Interviewer: The target is the bacterial tRNA threonylcarbamoyladenosine biosynthesis protein TsaE.

Target sequence: MIQITTRSADETLELGEKIGARLIAGDLILLFGDLGAGKTCLTQGICQGVGLEKEAYIRSPTFTLINEYHAKIPIFHVDLYRLEEEAEIINLGLEEIIYSPAVTIIEWSEKLKSEKNSNEFKYGIQDRLEIHISSKNETLREFTLLPVNLSPREPSLFPLL

Starting minibinder: QKEKFELSFENFKLEFIIDKKRRKALLIITVFHGGKYMRQRALVSFKNPDLPPEGIVEEILSKKKYRDFIEEVKKEQLNILR

This is the structural model for those sequences.
């Protein structure tokens, strides 16, 4: 578990770039935090760190659930904010995406928690990087990085954080 | 069990996977250029579940917010793919 504080959107983007540079195909990143905490800014940085040119990042149209981007490996950006009914529609692609040879980043991952056990996730998710984001004030953001079931890679993910 | 409807054009495709019970559809936008593609999936809403798939799609596309969204996606993704 690693805890990092940023003081601006630029620092959050830079943190995302450092994380993204260490990701490989198949990695799943789950983001947790309140509205406005910095999930989208961090996601943009992560995409850039994987190798996506910043002009290629499409971060808002309002209705988008899943964006598929192409860097040197595929990137899926999933935003579950607007998801009210997660059943059959989301099953059409999300499980396949989670287990694909891509970098998958899921905002609002609270919505993936198992209804039976809040310590477990839907779709049998095991291997993941969890990032918990809290806003301390208008400019300060605190990031708690929790690699889960990623040994032996855990030291290589955060060598200089 | 889910009803599907597709609109294909030269450089993009719209696919609708319709859930009448929830009055929602999964809209899949695929943009093509030069043998490459980009794809977005969005959740959209409609009011009239008793219409056939064509009618439901017409209702969805009658809403400016969804037309504007589709045009924005097409423009951005074509610029990236060129």
């Amino acid at each position: 578990m690693i805890q990092i504080t940023t003081r601006s959107a630029d620092e959050t983007l830079e943190l995302g770039e450092k994380i993204g540079a260490r990701l490989i195909a198949g990695d799943l990143i789950l983001l947790f935090g309140d509205l406005g905490a910095g999930k989208t800014c961090l996601t943009q940085g992560i995409c850039q760190g994987v190798g996506l040119e910043k002009e290629a990042y499409i971060r808002s149209p309002t209705f988008t659930l899943i964006n598929e981007y192409h860097a040197k490996i595929p990137i899926f950006h999933v935003d579950l904010y607007r998801l009210e009914e997660e059943a059959e529609i989301i099953n059409l692609g999300l499980e396949e995406i989670i287990y694909s040879p891509a970098v998958t980043i899921i905002e609002w991952s609270e919505k993936l928690k198992s209804e039976k056990n809040s310590n477990e996730f839907k779709y049998g998710i095991q291997d993941r990087l969890e990032i918990h984001i809290s806003s301390k004030n208008e400019t300060l953001r605190e990031f708690t990085l929790l690699p889960v079931n990623l040994s032996p890679r855990e030291p290589s993910l955060f060598p200089l954080l | 069990q889910k009803e599907k409807f597709e609109l294909s054009f030269e450089n993009f495709k719209l696919e609708f996977i319709i859930d009448k019970k929830r009055r929602k559809a999964l809209l899949i936008i695929t943009v093509f250029h030069g043998g490459k593609y980009m794809r977005q999936r969005a959740l959209v809403s409609f009011k009239n579940p008793d219409l056939p798939p064509e009618g439901i799609v017409e209702e969805i596309l009658s809403k400016k917010k969804y037309r504007d969204f589709i045009e924005e996606v097409k423009k951005e993704q074509l610029n990236i793919l060129r």

Designer: Every structure and outcome here is a computer prediction, with nothing measured in a lab.

Interviewer: What happens with R39L and F69Y together?

Designer: Predicted binding is greatly reduced. Binder R39, in strand 4, pairs backbones and forms a salt bridge with target E68, while F69, in helix 2, rests against target P61 and F63. Leucine cannot keep that bridge, but the candidate has no reliable modelled pose, so neither swap can be singled out.

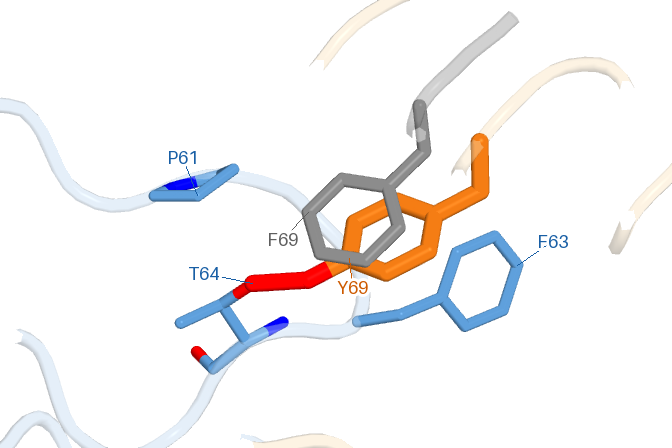
F69Y near target P61, F63 and T64, with the old side chain gray, the new one orange and target residues blue. The close-ups each come from a single predicted structure, whose polar contacts are dashed; the text counts only contacts that most of the models share.

Interviewer: And Q77S, in helix 2?

Designer: It is predicted to improve binding. Glutamine lies against target I58, which the smaller serine only grazes, so the contacts don't explain the gain. Q77S joins the parent sequence, the best design so far.

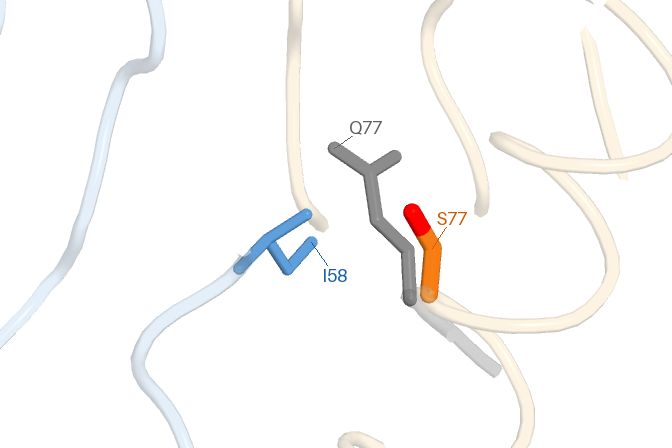
Q77S beside target I58.

Interviewer: What about Y66M, in the same helix?

Designer: That underperforms in silico. Both side chains touch target F63, but a flexible methionine may suit that ring less well than another aromatic does. Binder D19 also loses a hydrogen bond to target N91.

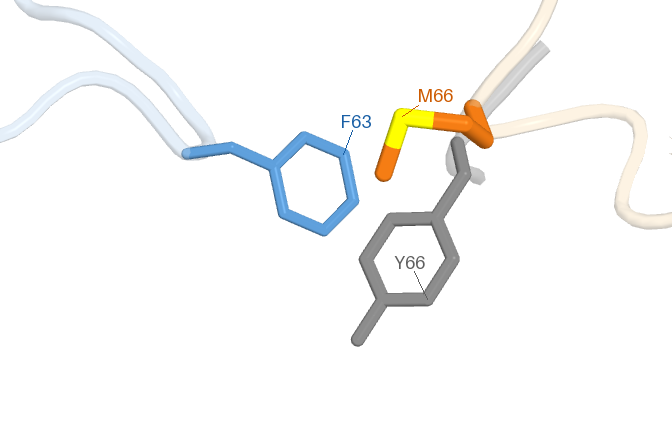
Y66M beside target F63.

Interviewer: Suppose R41Y is combined with F69Y?

Designer: Predicted binding is improved, and both swaps are kept. In strand 4, Y41 preserves the backbone pairing with target L65 and I66, trading arginine's salt bridge to target E68 for a hydrogen bond. Binder Y69 keeps phenylalanine's contacts with target P61, F63 and T64 and adds a hydrogen bond to T64. The credit can't be divided, though this hints that R39L was the trouble earlier.

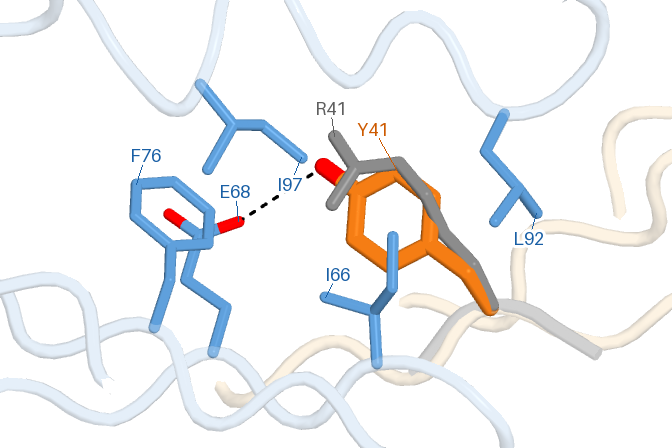
R41Y with target I66, E68, F76, L92 and I97.

Interviewer: How does A42I fare, next along the strand?

Designer: It is computed to be unfavorable. Isoleucine touches target F63 as alanine does, but binder Y66 loses its contact with that ring, and binder K2 its hydrogen bond to target N91. The branched side chain probably crowds a snug spot.

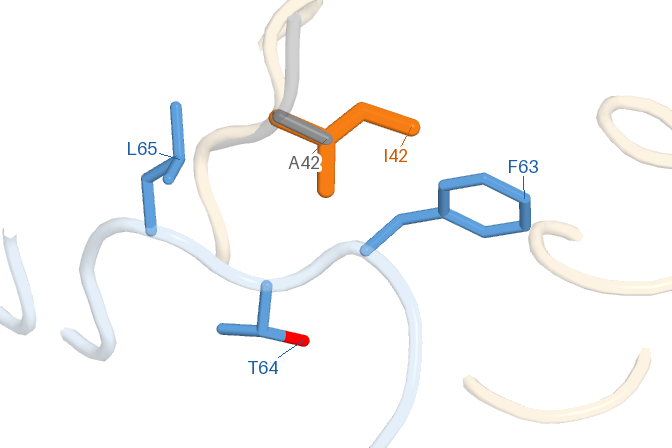
A42I with target F63, T64 and L65.

Interviewer: What does Y69N do in the binder?

Designer: It is predicted to impair binding severely. Tyrosine spans target P61, F63 and T64, whereas asparagine reaches only F63. Although polar, it seems too short to cover this loop or keep the hydrogen bond to T64.

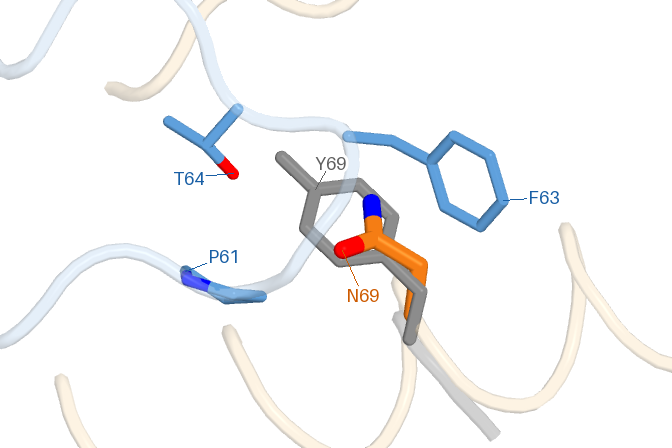
Y69N with target P61, F63 and T64.

Interviewer: And I80F, near the end of helix 2?

Designer: This candidate outperforms in silico and becomes the parent sequence. Isoleucine touches target A56 and I58; phenylalanine keeps A56 and reaches L52 and the target's Y69, plausibly filling that hydrophobic patch better. Some contacts elsewhere disappear, but binder E72 gains hydrogen bonds to target T62, and binder Q40 meets target P61.

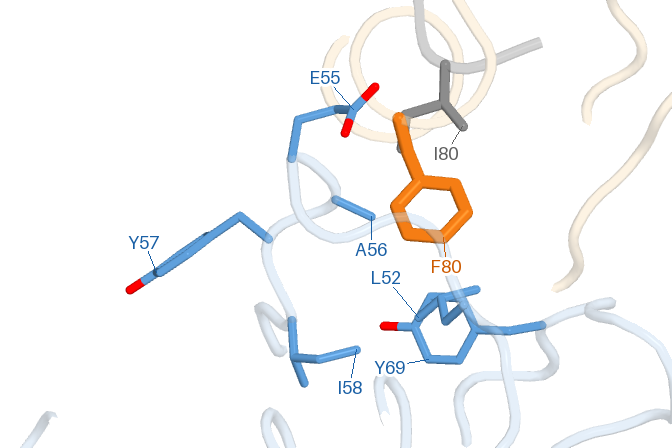
I80F with target L52, A56, I58 and Y69.

Interviewer: What comes of K65E with E76L, both in that helix?

Designer: Predicted binding is reduced. Binder K65 leans on target F63, which the shorter glutamate scarcely reaches. Binder E76 gives up its salt bridge with target R59 for a leucine contact with target P61. Either loss could be responsible.

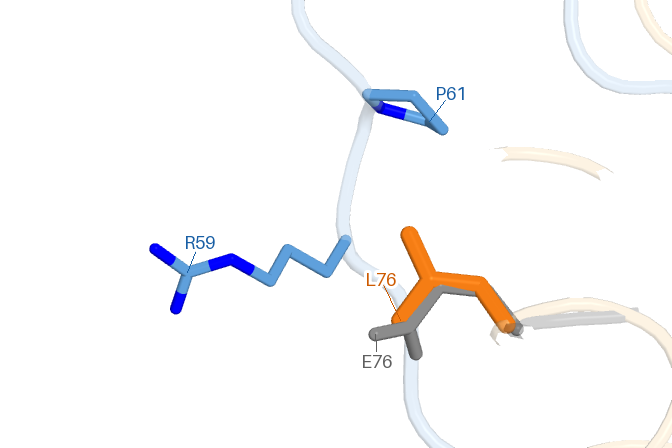
E76L with target R59 and P61.

Interviewer: Back in strand 4, how about M38Y?

Designer: The swap is computed to be strongly unfavorable. Tyrosine keeps methionine's contact with the target's Y69 and adds a hydrogen bond to target N67, yet binder E72 loses its bonds to target T62. The rigid ring may disturb the fit farther along the interface.

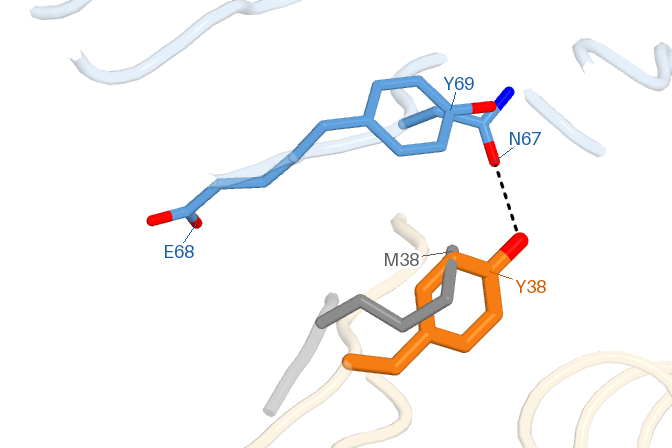
M38Y with target N67, E68 and Y69.

Interviewer: And Q40V?

Designer: It underperforms the parent sequence in silico. Glutamine touches target P61 and hydrogen-bonds to target T64, while valine merely touches T64. The pose shifts, and binder K24 loses its salt bridge to target E88 and binder L26 its contact with target L92. Glutamine's reach and polar tip may help hold the strand in place.

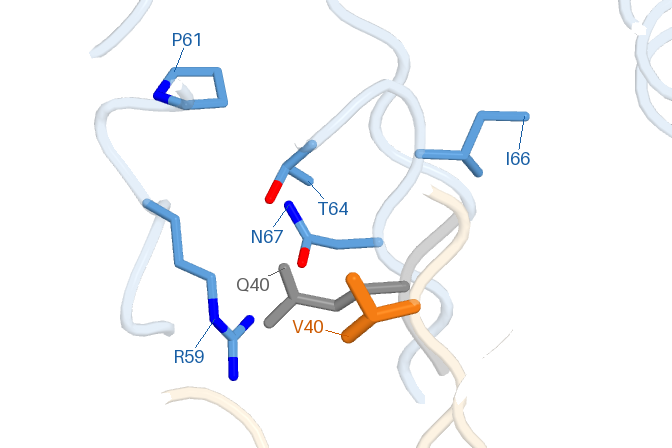
Q40V with target P61, T64 and N67.

Interviewer: What about L43I together with E72R?

Designer: Predicted binding drops sharply. In strand 4, leucine nestles among target L65, E88, N91 and L92; isoleucine keeps L65 but otherwise meets I89 and I90. In helix 2, arginine forfeits glutamate's hydrogen bonds to target T62 and only brushes target P61. Altered shape, reversed charge or both could matter.

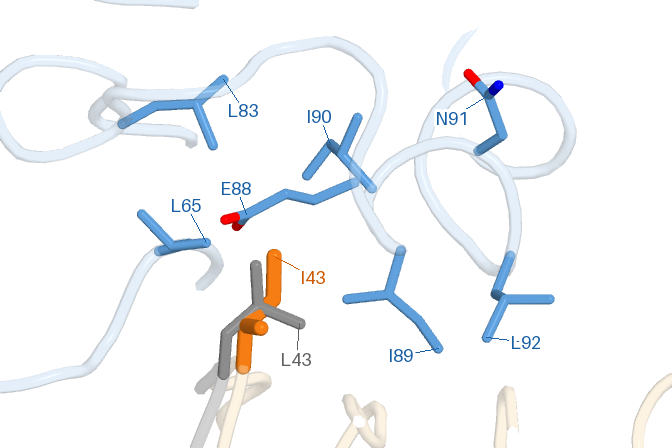
L43I with target L65 and E88 through L92.

Interviewer: How do the binder swaps Y69S and E76M fare together?

Designer: They are predicted to impair binding greatly. Serine retains only target F63, losing P61 and T64. Methionine still touches target R59 but cannot form glutamate's salt bridge. The serine's contacts resemble those of Y69N, though its share of the damage isn't isolated.

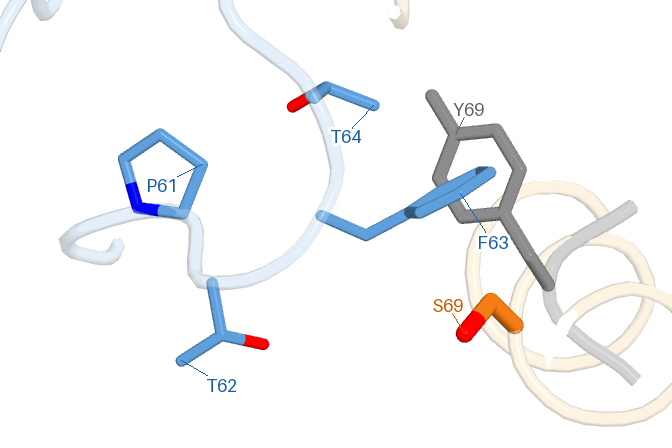
Y69S with target P61, T62, F63 and T64.

Interviewer: What if the binder takes F80R?

Designer: That is computed to be unfavorable. Arginine touches target A56 and I58 and hydrogen-bonds to the backbone of target Y57, but abandons L52 and the target's Y69. The new bond apparently cannot replace the ring's hydrophobic fit.

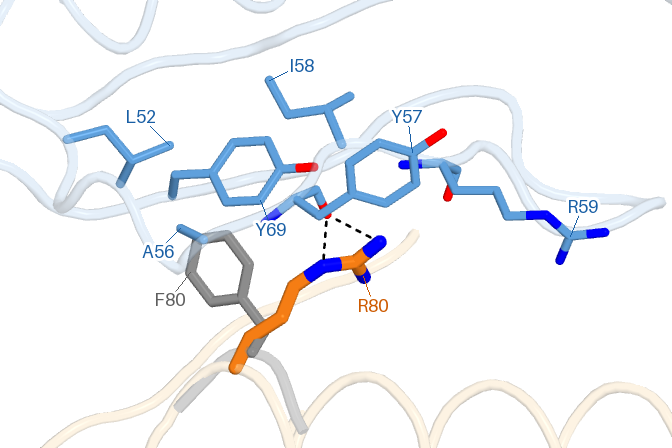
F80R with target L52, A56, Y57, I58 and Y69.

Interviewer: And R22I, in a binder loop, with Y69L?

Designer: The pair underperforms badly in silico. R22 only skims target A87, I90 and N91, while isoleucine settles against target E88. Leucine at binder position 69 holds just target F63, letting go of P61 and T64. That suggests hydrophobicity alone is insufficient there, although R22I may contribute.

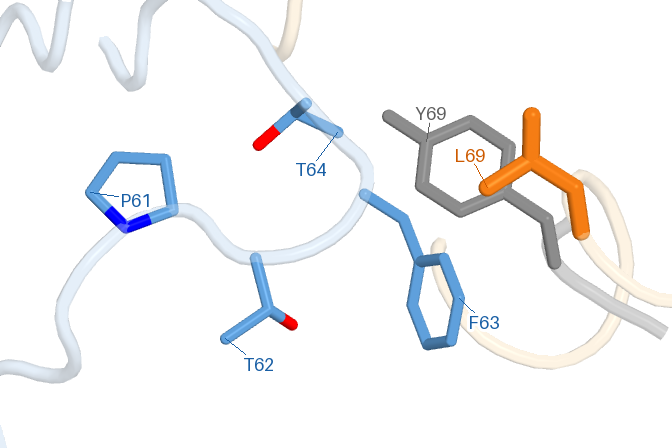
Y69L with target P61, T62, F63 and T64.

Interviewer: What does L43N do alone?

Designer: Predicted binding is much reduced. Asparagine hydrogen-bonds to target E88 but loses leucine's contacts with target L65, N91 and L92. A polar amide seems a poor partner for those target leucines.

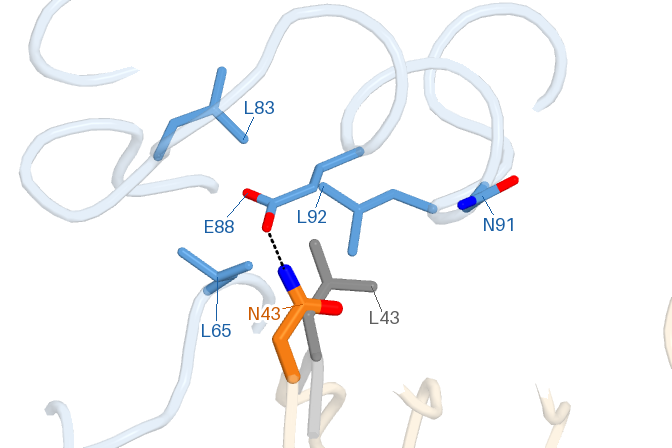
L43N with target L65, E88, N91 and L92.

Interviewer: Which design comes out best overall?

Designer: The one carrying R41Y, F69Y, Q77S and I80F. Its predicted binding is greatly improved over the start, with a confidently modelled interface.

Final sequence: QKEKFELSFENFKLEFIIDKKRRKALLIITVFHGGKYMRQYALVSFKNPDLPPEGIVEEILSKKKYRDYIEEVKKESLNFLR

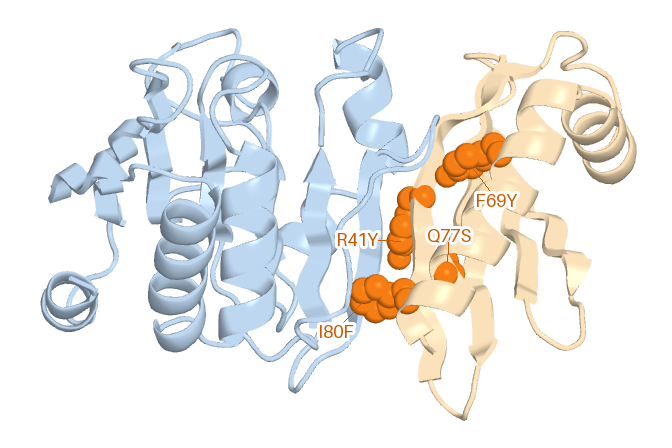
The final complex, with the target pale blue, the binder pale orange and side chains differing from the start as orange spheres.

Interviewer: So what does this target want from a binder?

Designer: The predictions favor a strand paired with target L65, I66 and E68. On that binder strand, they favor flexible M38, positively charged R39 and hydrogen-bonding Y41 facing target E68, long polar Q40 at target T64, small A42 at target F63, and hydrophobic L43 against target L65 and L92.

On the binder helix, they favor aromatics: Y66 and Y69 over the target's P61 to T64 loop, and F80 against target L52, A56 and Y69. Small S77 is preferred to glutamine, for unclear reasons. The best design also keeps K65 against target F63, and acidic E72 and E76 facing target T62 and R59. Evidence for those residues, as for R39 and Y41, comes only from paired swaps.

The predictions argue against extra bulk at binder positions 38 and 42, valine at 40, losing the rings at 66 and 69, and trading hydrophobic contact for a hydrogen bond at 43 or 80.